# Nanobody mutations against a clostridial XRE-family regulator

The target was an XRE-family transcriptional regulator from Clostridia, possibly one domain of the full protein. The site lay mainly along a helix near its N-terminus.

Target sequence: MNNTLGDKIKHLLFLRSMKQADLVKVSGVSKATISELINNKQKNPSIETIEKIAKALRVSPLYFLEENAVTPLEVAPHLPQHIREFILNSENMDYIVLAHKLKSKNLPVEVMEKIIESYESLIQNKKYANS

Starting nanobody (VHH): QVQLVESGGGLVQAGGSLRLSCAASESISSIHLMGWFRQAPGPEREFVATISIKGGITYYRNSVKGRFTISRDNAKNTVYLQMNNMKPEDTAVYYCAALKNPGGNPDEYEIYWGQGTQVTVSS

This is the structural model for those sequences.
């Protein structure tokens, strides 16, 4: 059984010992909107609404956007700031999904690093060839 | 309205095990989430483990993964926390908590808390 968007929000509020009013205050999303989401009356909020809620609850927006995500994607506070910002930015969702897919295929990090180096070498050679 | 009663706390040597129980005053089938939280002197109360009652989905604090297991028995209206390989850092007051599904009232989101049970791990 898949968790609804409202269930995911309620779980995070439970984990954070937060009330709905705290989420309203921190996220800037209206009380009416949060109530509708929590009660599963609104199932397709805007991406901006999802980002505000995700940031307030310190999770990746991917947790709310992935239909099959059943556990939170918490952003650990001890991570470097640029990594936290990367994870919280919805523009980077495709990279996060790709990284997860590569991990699910059991590709070692070293292999991924070599692929990146090969691509960089190709682009560098193309740049010199065209200059 | 939901009353939660914890039991099973006590003193245990490091490496030992304890099982906490949380009995609910009503059927847990009406409860959305239950979980265990703990509070040591100084730090704020922190979650330990949660379980969704309908789906049985569990979630753990990283420091207890592999050592603690949360489970439920719907027939007994009880949630358990099995704590193995305990460490002195697990010493805290452990609280059971429940989140009922608010139904149709958007302003009735409430977390119900037990009174807590002391767990002490001696080195």
């Amino acid at each position: 059984m898949n968790n609804t968007l409202g269930d995911k929000i309620k779980h995070l509020l439970f984990l954070r010992s937060m009330k709905q009013a705290d989420l309203v205050k921190v996220s800037g999303v209206s009380k009416a909107t949060i109530s509708e989401l929590i009660n599963n009356k609104q199932k397709n909020p805007s991406i901006e609404t999802i980002e505000k809620i995700a940031k307030a609850l310190r999770v990746s927006p991917l947790y709310f956007l992935e239909e099959n995500a059943v556990t939170p994607l918490e952003v650990a506070p001890h991570l470097p700031q640029h990594i936290r910002e990367f994870i919280l930015n919805s523009e980077n969702m495709d990279y996060i999904v790709l990284a997860h897919k590569l991990k699910s295929k059991n590709l070692p990090v070293e292999v991924m690093e070599k692929i990146i180096e090969s691509y960089e070498s190709l682009i560098q050679n193309k740049k010199y060839a065209n200059s | 309205q939901v009353q939660l009663v914890e039991s099973g706390g006590g003193l245990v040597q490091a490496g030992g095990s304890l099982r906490l129980s949380c009995a609910a005053s009503e059927s847990i089938s009406s409860i959305h989430l239950m979980g265990w939280f703990r509070q040591a002197p100084g730090p704020e109360r922190e979650f330990v483990a949660t379980i969704s009652i309908k789906g049985g989905i569990t979630y753990y604090r990283n420091s207890v993964k592999g050592r603690f297991t949360i489970s439920r028995d719907n027939a007994k209206n009880t949630v358990y926390l099995q704590m193995n390989n305990m460490k002195p850092e697990d010493t805290a007051v452990y609280y059971c908590a429940a989140l009922k599904n608010p139904g149709g009232n958007p302003d009735e989101y409430e977390i119900y808390w037990g009174q807590g049970t002391q767990v002490t791990v001696s080195s």

Residues were numbered sequentially along each chain, without an antibody numbering scheme. The target helix presented Lys10, His11, Phe14 and Leu15 to the nanobody's CDR loops and framework. Each variant was built on the best design so far, called the template, and every mutation was in the binder. All structures and binding effects came from computation rather than measurement.

## Tyrosine in place of Thr50, serine in place of Leu99

Thr50 in CDR2 hydrogen-bonded to target His11 and lay against Phe14, while Leu99 in CDR3 touched target Lys10 and Phe14. By the model's reckoning, this variant was a far weaker binder than the template. It had no reliable docked position. Tyrosine may have crowded the helix, or serine may have left Phe14 poorly covered.

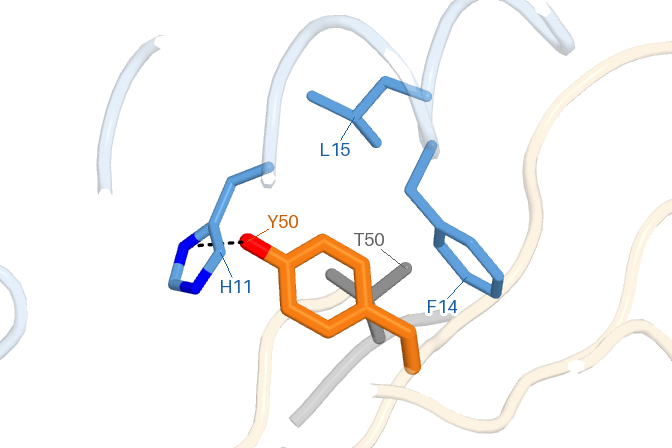
Tyrosine in place of Thr50 near target His11, Phe14 and Leu15, with the old side chain gray, the new one orange and target residues blue. Dashes in these pictures mark polar contacts in a single prediction; the text follows the consensus of the predictions, so the two can differ.

## Phenylalanine in place of Leu33, tyrosine in place of Ile111

Leu33 in CDR1 contacted target His11 and Phe14, and Ile111 in CDR3 also met Phe14. The binder with both mutations was predicted to underperform the template badly, and its placement was uncertain. Two added rings may together have overfilled the space around Phe14, although neither could be blamed individually.

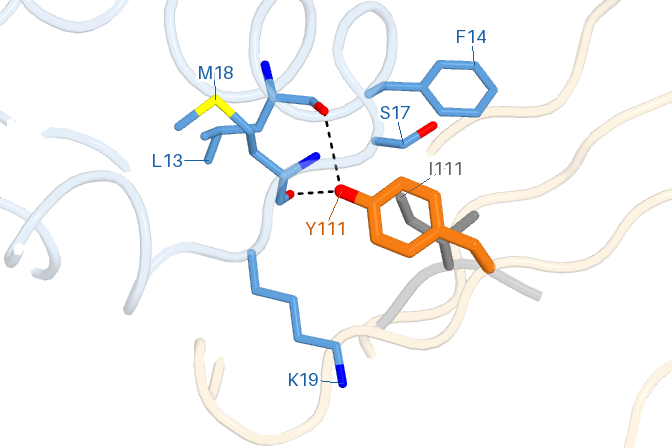
Tyrosine in place of Ile111, with target Leu13, Phe14, Ser17, Met18 and Lys19.

## Leucine in place of Pro102

Pro102 in CDR3 had no persistent contact with the target. With leucine there, binding was presumably reduced. The variant could not be docked with confidence, and the contacts offered no explanation.

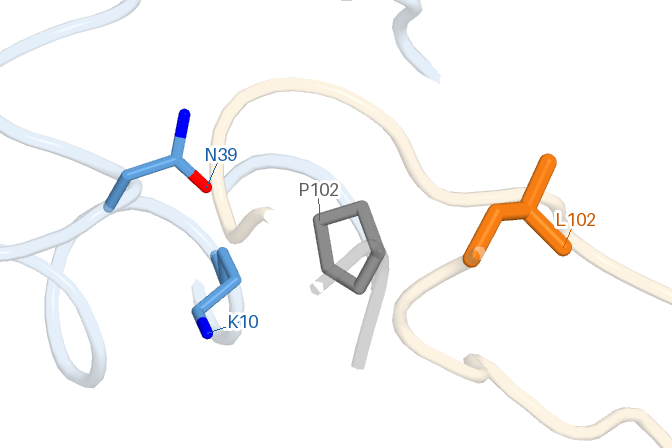
Leucine in place of Pro102, overlaid on the template's pose, with target Lys10 and Asn39.

## Serine, arginine, tyrosine and histidine in place of Gly35, Leu99, Asp107 and Tyr109

Gly35 in CDR1 grazed target Phe14, and Leu99 touched Lys10 and Phe14. In CDR3, Asp107 formed a salt bridge with target Lys31, while Tyr109 contacted Leu13 and Lys19 and hydrogen-bonded to the Phe14 backbone. This variant's predicted binding fell far below the template's, with no dependable pose. Removing the salt bridge and putting a positive charge beside Lys10 were both plausible costs.

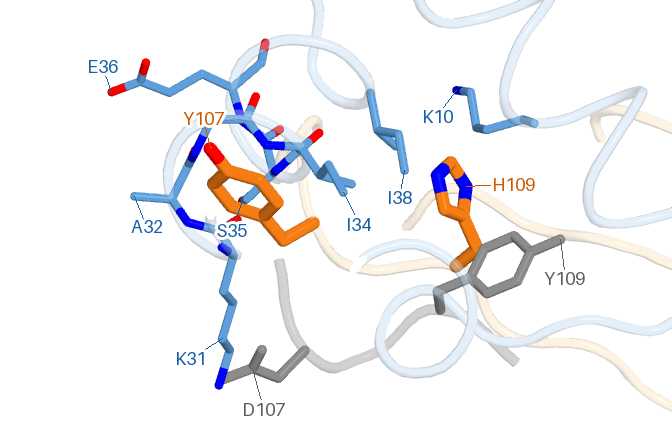
Histidine in place of Tyr109 and tyrosine in place of Asp107, overlaid on the template's pose, with target residues including Lys10, Lys31, Ser35 and Ile38.

## Tyrosine in place of Asn101

Asn101 in CDR3 only brushed target Lys10. For predicted binding, tyrosine was very harmful, leaving no well-defined complex. The loop may have needed a smaller polar residue here.

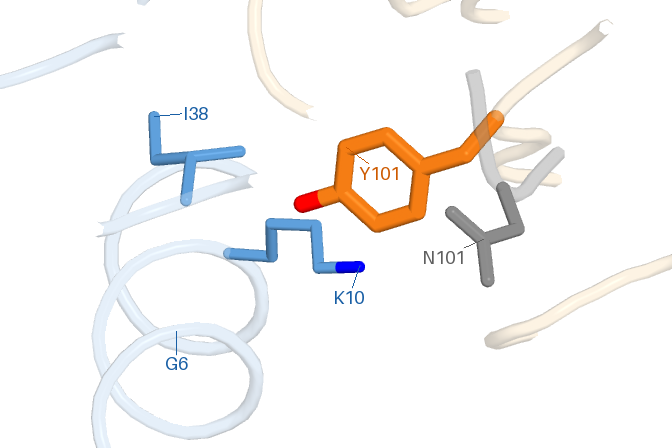
Tyrosine in place of Asn101, overlaid on the template's pose, with target Gly6, Lys10 and Ile38.

## Glutamate in place of Gly103

Gly103 in CDR3 made no lasting target contact. By the model's reckoning, the glutamate variant was a far stronger binder, and it became the template.

Glu103 also stayed clear of the target, but contacts shifted elsewhere. Binder Tyr109 left target Leu13, reached Ile38 and gained a backbone hydrogen bond to Gln20, while binder Tyr59 lost its hydrogen bond to target Glu74. The benefit was probably indirect, perhaps because replacing a flexible glycine favored a different loop shape.

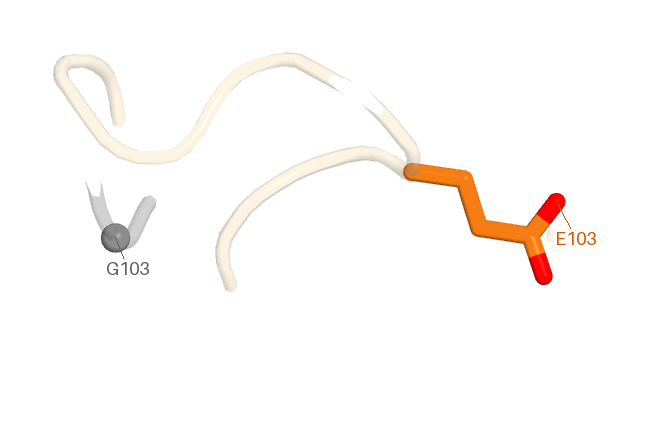
Glutamate in place of Gly103, with the old binder overlaid on the new pose and no target residue near enough to draw.

## Aspartate in place of Glu108, valine in place of Tyr109

Glu108 in CDR3 lay against target Gln20. Tyr109 contacted target Lys10 and Ile38, hydrogen-bonding to Lys10 and, through its backbone, to Gln20. The binder with both mutations was predicted to outbind the template and replaced it.

Asp108 added a hydrogen bond to Gln20. Val109 gave up the bond to Lys10 but kept the other contacts, and the backbone of binder Asp107 gained a hydrogen bond to target Ser35. The shorter pair may have let CDR3 sit closer.

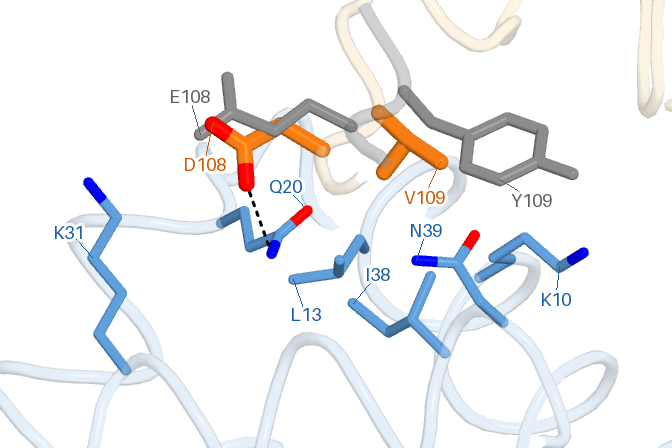
Valine in place of Tyr109 and aspartate in place of Glu108, with target residues including Lys10, Gln20, Lys31 and Ile38.

## Alanine in place of Ser52

Ser52 in CDR2 did not consistently touch the target. With alanine there, binding was presumably maintained, and the template was kept. Ala52 made no regular contact either, suggesting that the hydroxyl had contributed little.

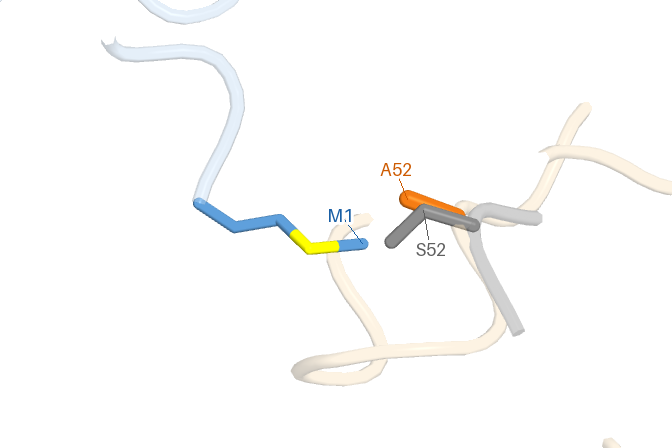
Alanine in place of Ser52, with target Met1.

## Glutamine, valine, asparagine and alanine in place of Tyr59, Ala97, Asp108 and Ile111

Tyr59 in CDR2 contacted target His11, Leu15 and Thr71 through Leu73. Ala97 in CDR3 touched target Phe14, Asp108 hydrogen-bonded to Gln20, and Ile111 met Phe14 and Ser17. The variant's computed binding greatly underperformed the template's, and no convincing pose emerged. Enlarging one neighbor of Phe14 while shrinking another may have spoiled the fit, though the other mutations could also have contributed.

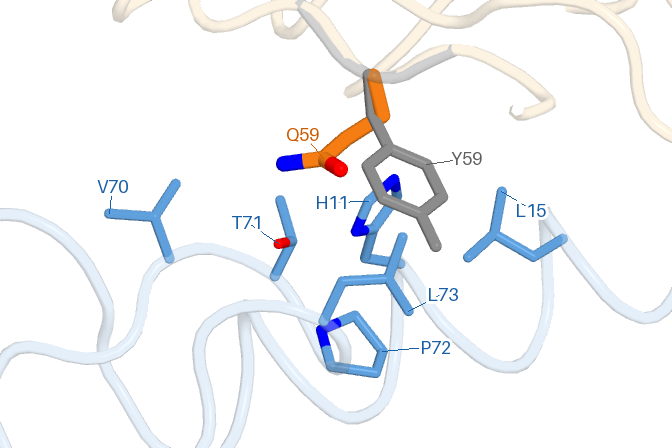
Glutamine in place of Tyr59, overlaid on the template's pose, with target His11, Leu15 and Val70 through Leu73.

## Tyrosine in place of Leu99

Leu99 rested against target Lys10 and Phe14. For modelled binding, tyrosine was severely harmful, and the complex became poorly defined. This lone mutation suggested that the spot suited leucine's size and nonpolar shape, in keeping with the earlier variants carrying serine or arginine.

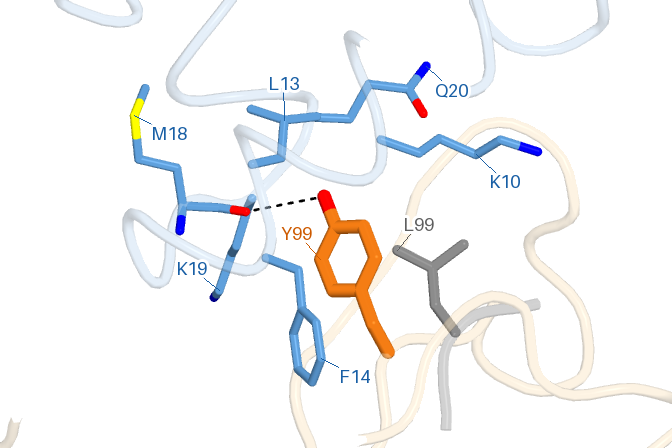
Tyrosine in place of Leu99, with target residues including Lys10, Leu13, Phe14 and Gln20.

## Phenylalanine, alanine, serine and serine in place of Leu33, Ser52, Gly55 and Pro102

Leu33 touched target Lys10, His11 and Phe14. Ser52 and Gly55 in CDR2 and Pro102 in CDR3 had no regular target partners. By the model's reckoning, this variant was a stronger binder, and all four mutations entered the template.

Phe33 kept the same partners, Ser55 grazed target Asn2, and Ala52 and Ser102 stayed out of contact. Binder Val109 lost touch with target Ile38. The ring may have filled the space along the helix better, but its effect was not isolated. Its acceptance here pointed to Tyr111, or the combination, as the trouble in the earlier Phe33 variant.

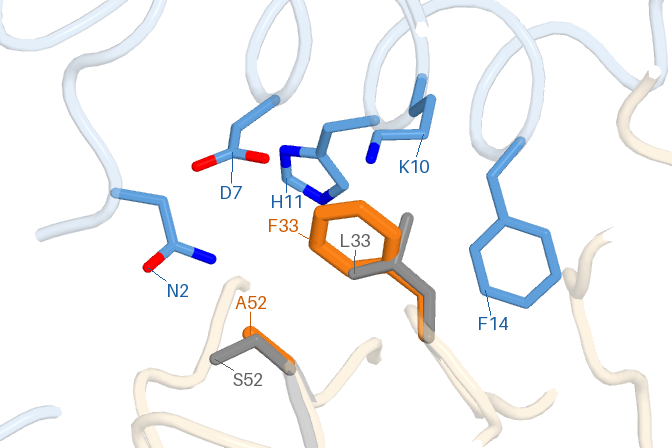
Phenylalanine in place of Leu33 and alanine in place of Ser52, with the old binder overlaid on the new pose and target Asn2, Asp7, Lys10, His11 and Phe14.

## Threonine in place of Tyr59

Tyr59 now lay against target His11 and Leu15. The binder with threonine was predicted to roughly match the template, which was retained. Thr59 reached only His11, so the ring's contact with Leu15 appeared dispensable.

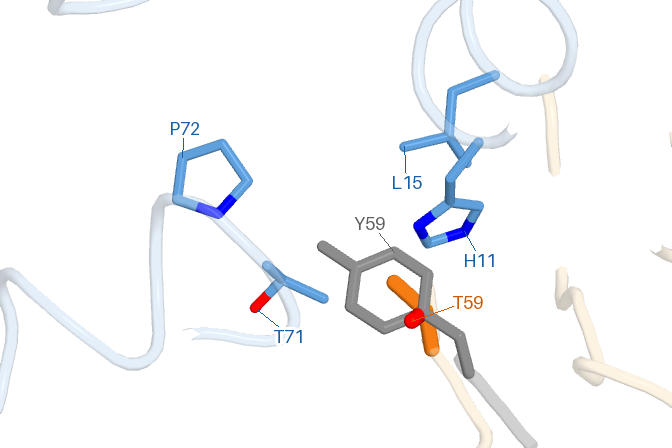
Threonine in place of Tyr59, with target His11, Leu15, Thr71 and Pro72.

## Valine, arginine, tyrosine and isoleucine in place of Phe33, Gly35, Asp108 and Val109

Phe33 spanned target Lys10, His11 and Phe14, and Gly35 grazed Phe14. Asp108 and the backbone of Val109 hydrogen-bonded to target Gln20, and Val109 also touched Lys10. With these mutations applied, binding was presumably much reduced. No trustworthy pose remained. A long, charged arginine beside Phe14 was one likely cause, along with the loss of the ring and the aspartate.

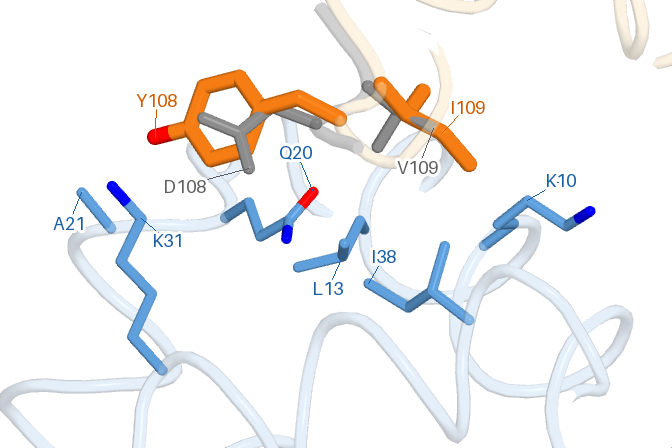
Isoleucine in place of Val109 and tyrosine in place of Asp108, overlaid on the template's pose, with target residues including Lys10, Gln20, Lys31 and Ile38.

## Phenylalanine in place of His32, glutamate in place of Leu99

His32 in CDR1 touched target Lys10, and Leu99 touched Lys10 and Phe14. This variant's predicted binding fell well short of the template's.

Both new residues kept those partners. Binder Asp108 gained a salt bridge with target Lys31, while binder Asn101 lost a hydrogen bond to target Asn39. Glu99 formed no salt bridge with Lys10, and burying its charge against Phe14 was probably costly, although Phe32 may have shared the blame.

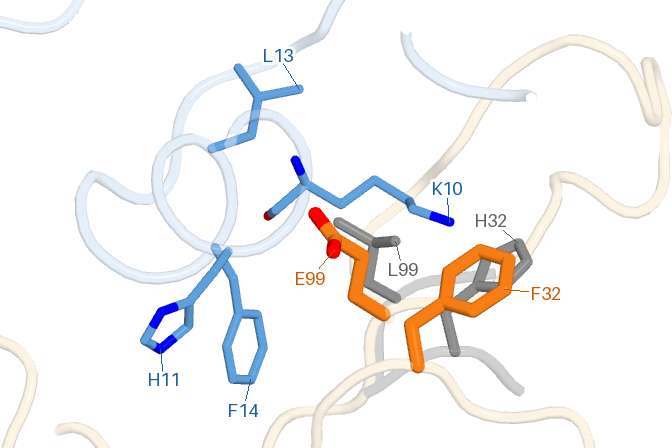
Glutamate in place of Leu99 and phenylalanine in place of His32, with target Lys10, His11, Leu13 and Phe14.

## Alanine in place of Phe33, valine in place of Asp108

Phe33 covered target Lys10, His11 and Phe14, and Asp108 hydrogen-bonded to target Gln20. For computed binding, the pair was highly detrimental.

Ala33 reached only Phe14, and Val108 scarcely met Gln20. A new backbone hydrogen bond from binder Asp107 to Gln20 apparently could not offset the lost packing and side-chain bond.

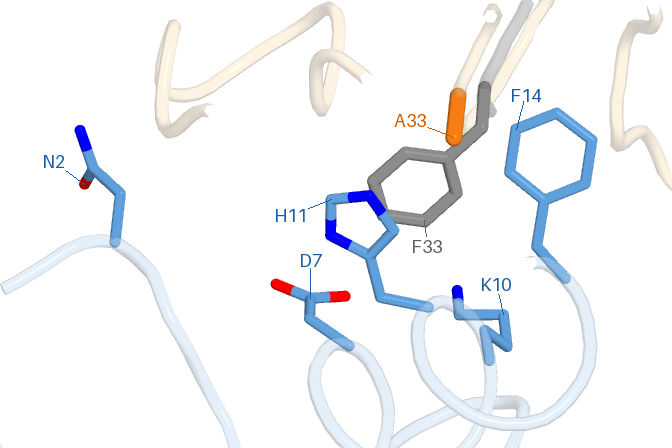
Alanine in place of Phe33, with target Asn2, Asp7, Lys10, His11 and Phe14.

## Aspartate in place of His32, threonine in place of Ile57

His32 lay against target Lys10, and Ile57 in CDR2 against target Met1. By the model's reckoning, this variant was about as good a binder as the template, which stayed in place.

Asp32 added a salt bridge with Lys10, while Thr57 lost Met1. The effects may have cancelled, or both may have been small.

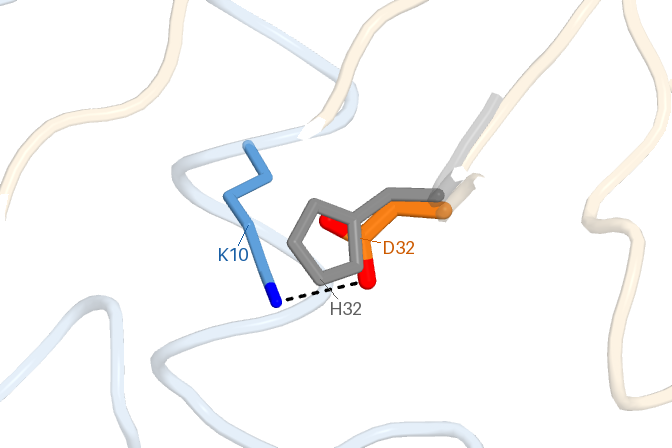
Aspartate in place of His32, with target Lys10.

## Methionine in place of Phe33, isoleucine in place of Leu99

Both original residues contacted target Lys10 and Phe14, and Phe33 also met His11. The binder with these mutations was predicted to underperform the template.

Met33 no longer reached Lys10, Ile99 kept both partners, and binder Val109 regained target Ile38. Both replacements were hydrophobic, so shape probably mattered: methionine lacked the ring's flat face, and isoleucine branched closer to the backbone.

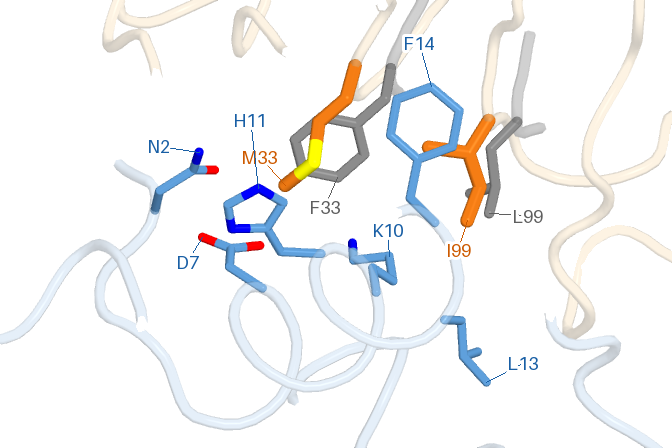
Methionine in place of Phe33 and isoleucine in place of Leu99, with target residues including Lys10, His11, Leu13 and Phe14.

## The resulting design and the target's preferences

The best design carried Phe33, Ala52, Ser55, Ser102, Glu103, Asp108 and Val109. It was predicted to bind far better than the starting nanobody, with a confidently modelled interface.

Final sequence: QVQLVESGGGLVQAGGSLRLSCAASESISSIHFMGWFRQAPGPEREFVATIAIKSGITYYRNSVKGRFTISRDNAKNTVYLQMNNMKPEDTAVYYCAALKNSEGNPDDVEIYWGQGTQVTVSS

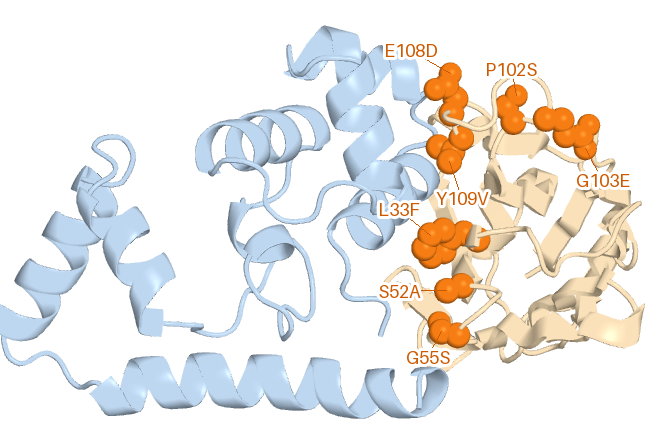
The whole final complex, with the target pale blue, the binder pale orange and side chains that differ from the start as orange spheres.

The predictions favored a close, largely nonpolar fit around target Phe14, supplied by binder Phe33, Ala97, Leu99, Ile111 and framework Phe37. Binder Thr50 also touched Phe14 and hydrogen-bonded to His11, while framework Phe47 covered Leu15. Every variant that replaced Leu99 or the acquired Phe33 fared worse, though most carried other mutations too.

Beside this core, the predictions favored compact, mostly polar CDR3 residues. Binder Asp108 and the Val109 backbone hydrogen-bonded to target Gln20, Asn101 to Asn39, and the Asp107 backbone to Ser35 and Asn39. Glutamate at binder position 103 gave a large predicted gain without steadily touching the target.

Binder positions 52 and 59 tolerated smaller side chains, and extra salt bridges did not ensure improvement. The predictions argued against tyrosine at 99 or 101 and leucine at 102 and, less directly, against adding charge or indiscriminate bulk around Phe14 or putting a hydrophobic residue at 108.